# Fitting a minibinder to a HEPN domain

How can a small protein grip a helical surface where greasy side chains lie among charged ones? It must cover the nonpolar patches while leaving polar groups with partners or access to water. A 73-residue minibinder faces this problem on a HEPN domain-containing protein from Alphaproteobacteria.

Target: MAFEREIHAVGHHLQTQVHGLAEGQKDAYARSAFNRYYYSVFLKSRELFRALNPSWSKTPHADYPLILRGDVRKQLKKGWTRARKGGDGQLMRDAEAALRAVEALSGLLEKAYAIRVVADYEPEEVVDFSGGDRFSLKEVEITSAHAWRSQCDTFCSEIHSVWIQVNV

Starting binder: MSEYVKKYIKNPEKRKYYESLSEEEMFELGRKAEEKAVKAFKTEEDKKEFYKVLAKGDFPFLTPEEKEEYLNQ

Predicted complex (target, then binder):
């Protein structure tokens, strides 16, 4: 079951409806779209964690960046070092890309978590509908949030493909 | 603690509270926020349409019974 794709599709549907709604409806749809894009990337990341180490899939969402910057980065860096010493140029380049993906995914998850908390729990932070057919919350554009799933897919693939080569 | 979380949620007690929540607790707070937001809707049909859209998502931490209860808000 691809739960993250279904939730992403709900977020996108909510997003596309906003500009046709009465003013009193726009806020609920907009905030719910950000919420659904958040869940999309956290569920995808949880599937990565399950594949890397099943015990990590129980981690609280706020701590996902810590796992990435901690244990995941540590193992990938060990793999990079072995590839460099062994003269495996392709694996070394792939490990470098995976280490960059770890940092990018960590930052993406931090931003998604923070914006979801604002969307759900800080009603005094107003959604800005002044950008034509787009909208933003705390200067994060909904189109950026829409792109999170594709970015997350790429980062997870880069991390996992190297992990299975370097981790024993 | 993430610098992004600190930037958007300035009260440190709120930050600690939110970061301690389980997935189910976070979902429930979000559901309550959605309930508050739909008070601005003009008709029950508008509310029903909104919840119909939300129910298309399949959240793995909800039972079918919990999902149905969510829809009947």
């Amino acid at each position: 079951m691809a739960f993250e794709r279904e939730i992403h599709a709900v977020g996108h549907h909510l997003q596309t409806q906003v500009h046709g709604l009465a003013e009193g409806q726009k806020d609920a749809y907009a905030r719910s779209a950000f919420n659904r894009y958040y869940y999309s990337v956290f569920l995808k990341s949880r599937e990565l964690f399950r594949a890397l180490n099943p015990s990590w899939s129980k981690t609280p969402h706020a701590d996902y960046p810590l796992i990435l910057r901690g244990d995941v980065r540590k193992q990938l860096k060990k793999g990079w070092t072995r590839a460099r010493k062994g003269g495996d140029g392709q694996l070394m380049r792939d490990a470098e890309a995976a280490l960059r993906a770890v940092e990018a995914l960590s930052g993406l998850l931090e931003k998604a978590y923070a914006i979801r908390v604002v969307a759900d729990y800080e009603p005094e932070e107003v959604v800005d509908f002044s950008g034509g057919d787009r909208f933003s919350l705390k200067e994060v554009e909904i189109t950026s949030a829409h792109a999170w799933r594709s970015q997350c897919d790429t980062f997870c693939s880069e991390i996992h493909s190297v992990w299975i080569q370097v981790n024993v | 603690m993430s610098e992004y979380v600190k930037k958007y949620i300035k009260n440190p007690e709120k930050r600690k509270y939110y970061e301690s929540l389980s997935e189910e607790e976070m979902f429930e707070l979000g559901r309550k926020a959605e309930e508050k937001a739909v008070k601005a809707f003009k008709t029950e049909e508008d509310k029903k349409e909104f919840y119909k859209v939300l129910a298309k998502g399949d959240f793995p931490f909800l039972t079918p019974e919990e999902k149905e209860e969510y829809l009947n808000q």

All structures and outcomes here are computed, and none has been checked by experiment. Each mutant carries swaps in the binder and is compared with the parent, the best design so far.

## 1. L29->Y and E34->D

Q: In helix 3, L29 rests on target Y121, while E34 hydrogen-bonds to target S32 and forms a salt bridge with R36. What do L29->Y and E34->D do?

A: The mutant is predicted to bind worse, and its placement becomes uncertain. Tyrosine may crowd the site, or aspartate may fall short of its partners.

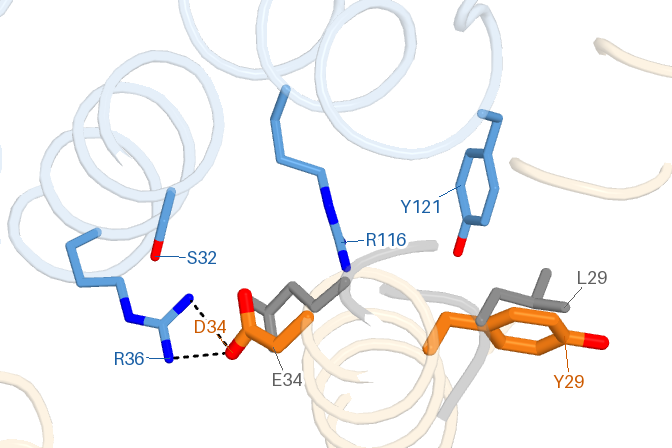
L29->Y and E34->D near target S32, R36 and Y121, with old side chains gray, new ones orange and target residues blue. These views use one predicted model apiece and draw its polar contacts as dashes; the text goes by what most predictions agree on, which may be fewer bonds.

## 2. F59->Y

Q: Loop residue F59 touches target I7, R36 and Y39. How does F59->Y fare?

A: Predicted binding is about the same. Y59 keeps only R36, and contacts gained and lost elsewhere may balance out.

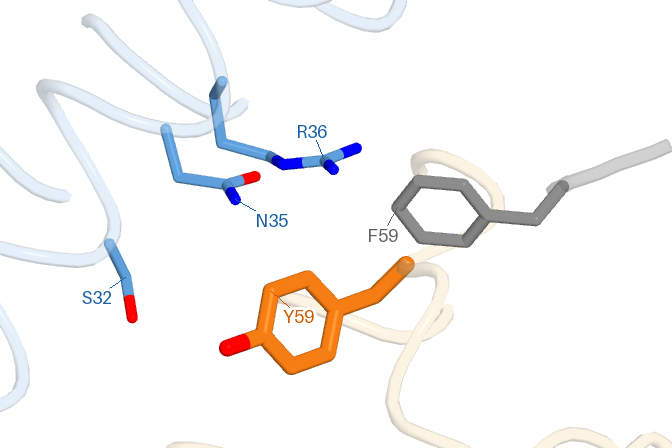
F59->Y near target S32, N35 and R36, with the old binder overlaid on the new pose.

## 3. G57->Y

Q: G57, in helix 4, grazes target I7 and V10. What follows from G57->Y?

A: A predicted loss, with no reliable binding pose. There is probably too little room for a ring.

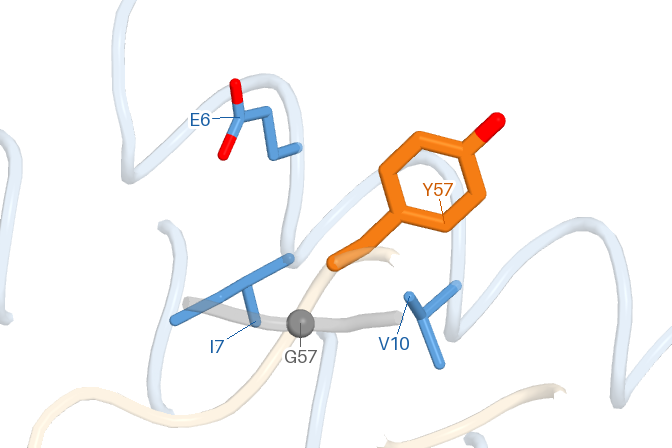
G57->Y near target E6, I7 and V10.

## 4. A33->N

Q: A33, in helix 3, lies against target D120. What does A33->N change?

A: This mutant is predicted to bind far better and becomes the parent. N33 hydrogen-bonds to the backbone of target D120 and touches P123. The amide likely supplies a polar anchor that a methyl group cannot. Other contacts rearrange too, with binder G57 gaining a backbone hydrogen bond to target R36.

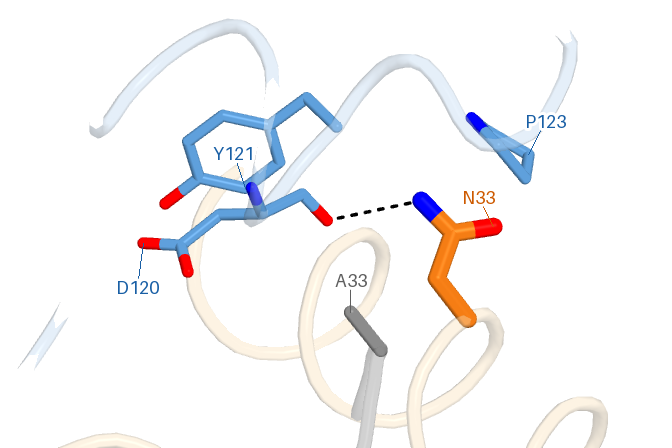
A33->N beside target D120, Y121 and P123.

## 5. F59->Y

Q: In this parent, F59 only brushes target S32, N35 and R36. What does F59->Y do here?

A: Predicted binding hardly moves. Y59 makes the same faint contacts, so its hydroxyl apparently finds little to do.

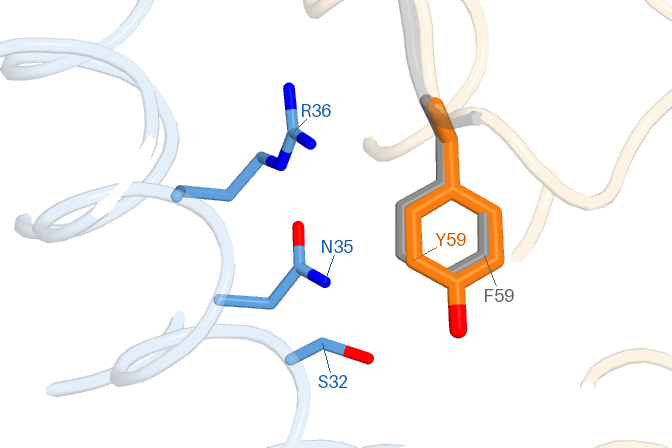
F59->Y near target S32, N35 and R36.

## 6. S2->R and Y8->F

Q: Loop residue S2 touches target E110, and Y8 in helix 1 meets target K111, A114, I115, K138 and V140. How do S2->R and Y8->F fare?

A: They bring a large predicted loss. R2 leaves E110 and merely skims target L66, while F8 trades target K111 for V118. Binder N33 also loses target P123. Either swap could be responsible.

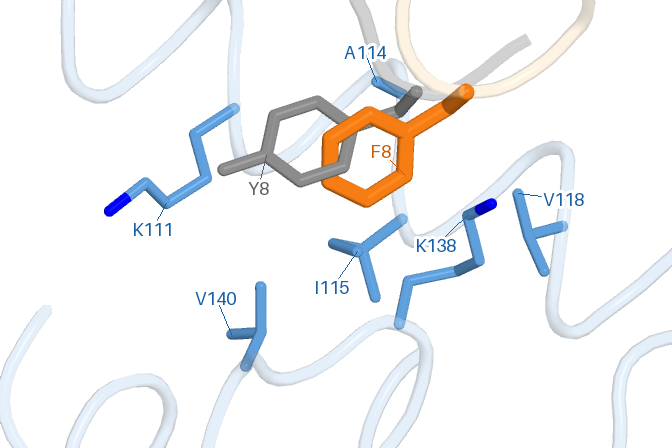
Y8->F among target K111, A114, I115, V118, K138 and V140.

## 7. Y4->W and A37->M

Q: Y4 in helix 1 leans on target E110 and K111, and A37 in helix 3 on target A28. What comes of Y4->W with A37->M?

A: Predicted binding stays about level, so the parent stands. W4 keeps both neighbours, and M37 additionally reaches target D27 and R31. The swaps could each be neutral or could cancel.

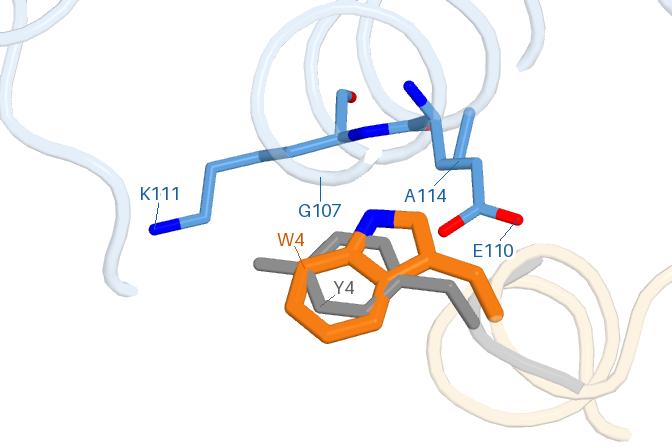
Y4->W beside target G107, E110, K111 and A114.

## 8. A37->M

Q: What does A37->M do alone, replacing the methyl group against target A28?

A: There is no clear predicted change, and the swap is not kept. M37 again spans target D27, A28 and R31, but covering charged residues may earn little. This suggests that W4 is roughly neutral too.

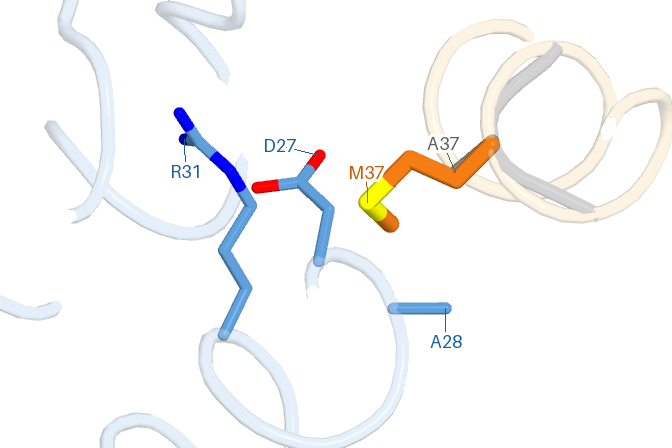
A37->M beside target D27, A28 and R31.

## 9. Y8->L and K42->E

Q: Y8 reaches from target K111, A114 and I115 to K138 and V140, whereas loop residue K42 has no lasting target contact. What about Y8->L with K42->E?

A: The mutant is predicted to bind far worse. L8 loses target K111 and V140, and binder Y4 loses target E110. The smaller side chain is a plausible cause, though the charge reversal may contribute.

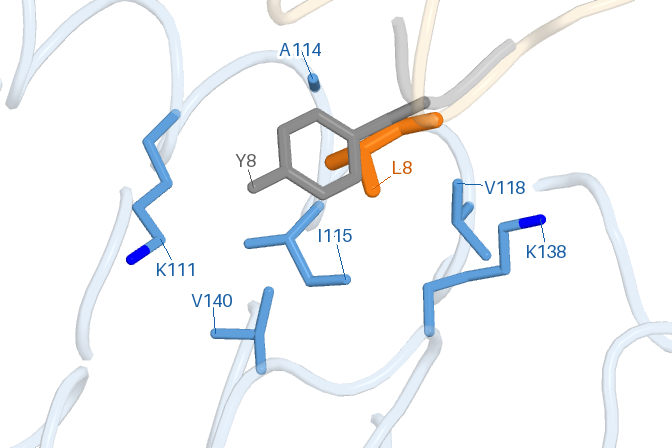
Y8->L among target K111, A114, I115, K138 and V140.

## 10. V5->W and G57->A

Q: V5, in helix 1, sits on target Y113 and A114, and the G57 backbone bonds to target R36. What happens with V5->W and G57->A?

A: The result is a predicted loss. The pose shifts, W5 keeps valine's partners, and A57 meets target I7 and V10 in place of the R36 bond. Either added bulk might displace the binder.

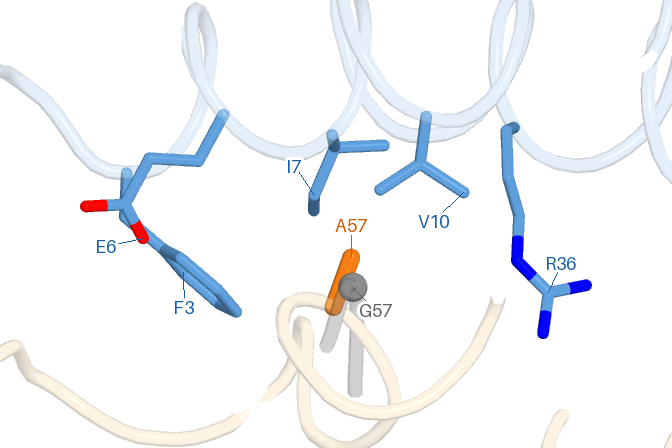
G57->A near target I7, V10 and R36.

## 11. K39->A and A40->K

Q: In helix 3, K39 makes no persistent target contact and A40 touches target G24. How do K39->A and A40->K fare?

A: The prediction is essentially unchanged. A39 stays clear of the target and K40 still touches G24, probably leaving its charge in water.

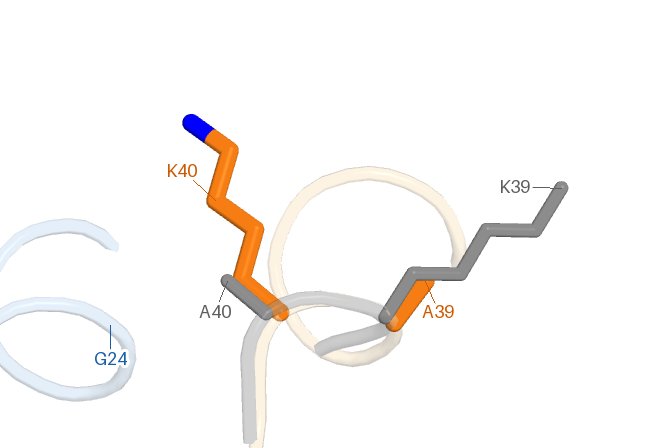
K39->A and A40->K, with target G24.

## 12. G57->A

Q: What does G57->A do alone, where the backbone bonds to target R36?

A: It is predicted to bind worse. A57 again contacts target I7 and V10 without the R36 bond, and binder N33 loses target P123. Since tyrosine also fares poorly, this spot seems to need glycine's small size or backbone freedom. The loss in mutant 10 therefore need not come from W5.

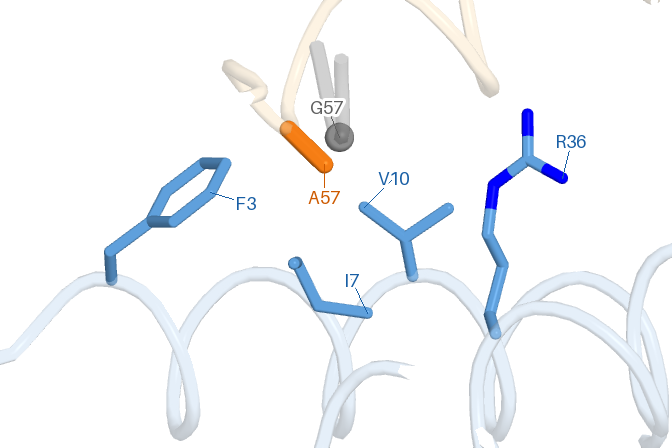
G57->A near target F3, I7, V10 and R36.

## 13. K56->V

Q: K56, in helix 4, makes only glancing contact with target E6 and V10. What does K56->V bring?

A: A large predicted loss, and the binder cannot be placed reliably. Such light contacts do not explain it. Valine's poor fit in helices, or the missing charge near E6, might.

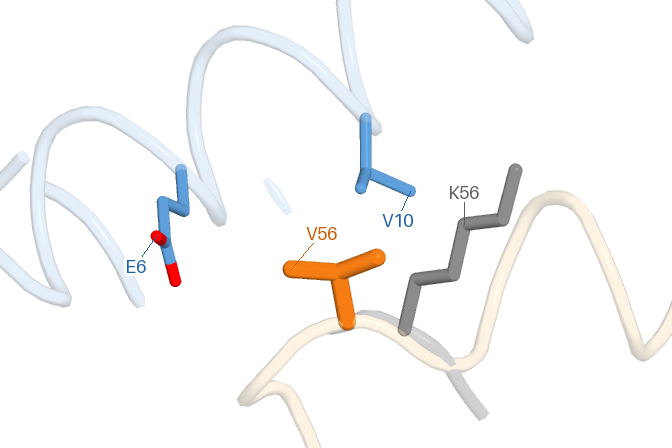
K56->V near target E6 and V10.

## 14. D46->L

Q: D46, in helix 4, touches target Q25. How does D46->L fare?

A: It is predicted to bind far worse. L46 still touches Q25, and binder P60 loses target Y39. The contacts give no clear reason, though leucine may suit this polar neighbour poorly.

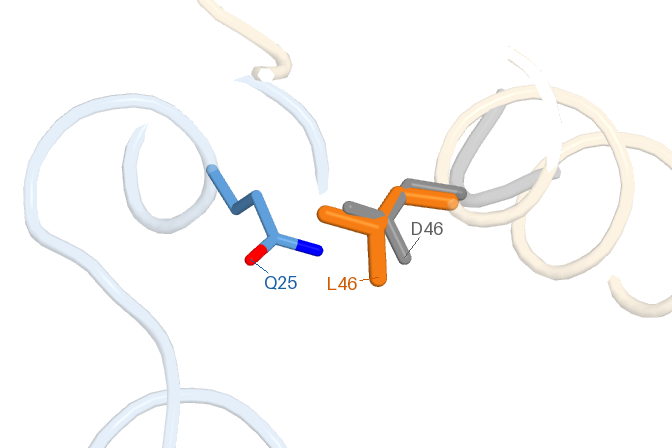
D46->L beside target Q25.

## 15. V5->F and A37->M

Q: V5 contacts target Y113 and A114, and A37 contacts target A28. What do V5->F and A37->M do together?

A: They give a large predicted gain, and this mutant becomes the parent. F5 extends to target V117, binder I9 gains target V118, and M37 spans target D27, A28 and R31. Because A37->M alone changes little, the likely driver is phenylalanine covering the nonpolar patch, although the swaps may cooperate.

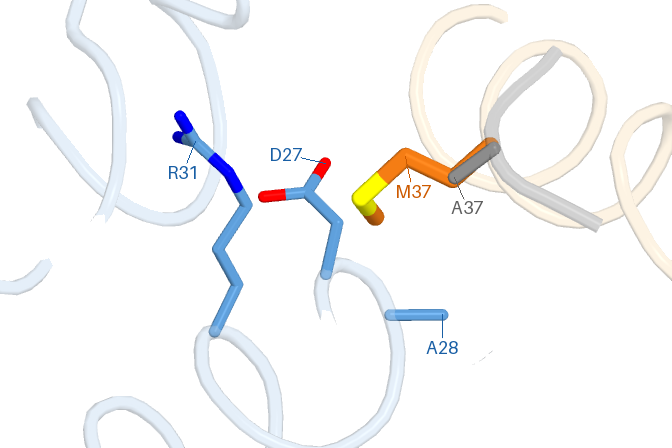
A37->M beside target D27, A28 and R31.

## 16. K36->A and F50->L

Q: K36 in helix 3 has no stable target partner, while F50 in helix 4 nestles among target L14, A28, Y29 and S32. What follows from K36->A with F50->L?

A: The mutant is predicted to bind far worse and has no dependable pose. Leucine probably underfills the ring's site, but neither swap is tested alone.

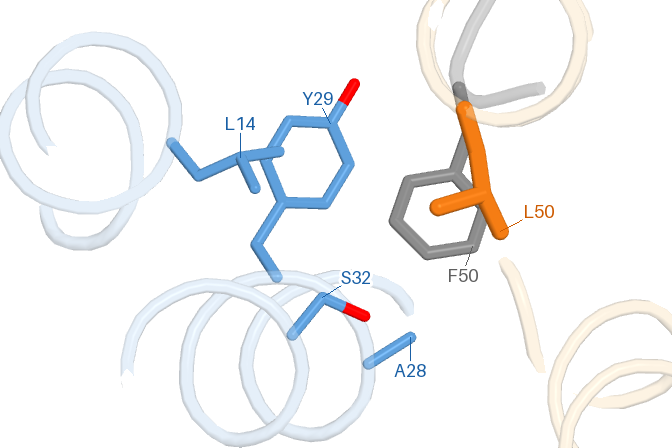
F50->L among target L14, A28, Y29 and S32, with the mutant overlaid on the parent's pose.

## 17. Y4->F

Q: Y4 now lies along target G107, E110 and K111. What does Y4->F do?

A: Removing the hydroxyl causes a large predicted loss. F4 loses target G107, and the distant bond from binder G57 to target R36 disappears. Since tryptophan seems tolerated in an earlier parent, this charged surface may favor a ring with a polar group or longer reach.

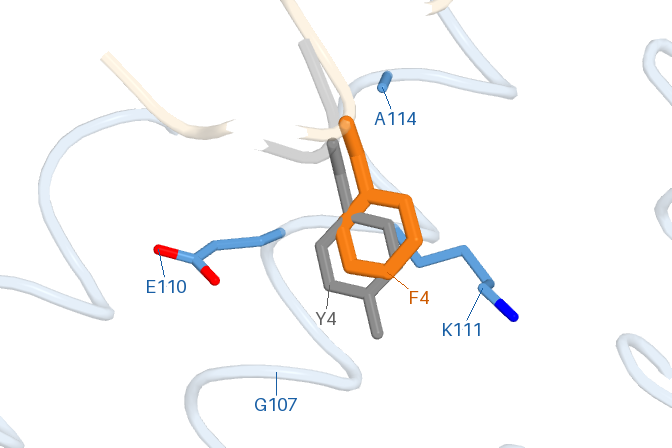
Y4->F beside target G107, E110, K111 and A114.

## What this target wants

The best design is mutant 15, carrying V5->F, A33->N and A37->M. It has a confidently modelled interface and is predicted to bind far better than the starting binder.

Final binder: MSEYFKKYIKNPEKRKYYESLSEEEMFELGRKNEEKMVKAFKTEEDKKEFYKVLAKGDFPFLTPEEKEEYLNQ

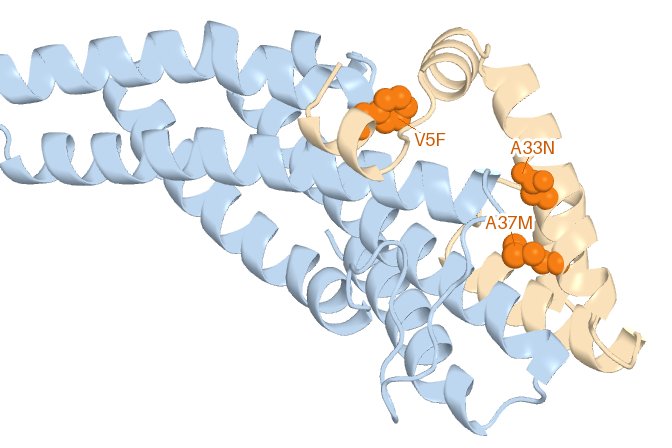
The final complex, with the target pale blue, the binder pale orange and changed side chains as orange spheres.

The predictions favor asparagine at binder position 33, bonding to the target's D120 backbone, and phenylalanine at 5, covering target Y113, A114 and V117. Position 4 appears to need a ring with a polar group, and 57 needs glycine beside target R36. Binder Y8 and F50 make broad contacts and look worth keeping, though the evidence comes from paired swaps. Positions 37, 39, 40 and 59 tolerate the changes tried.

The predictions argue against adding bulk at 57, shrinking the interface rings, or replacing D46 and K56 with greasy residues. Extra nonpolar surface seems most useful where it meets a nonpolar patch on the target.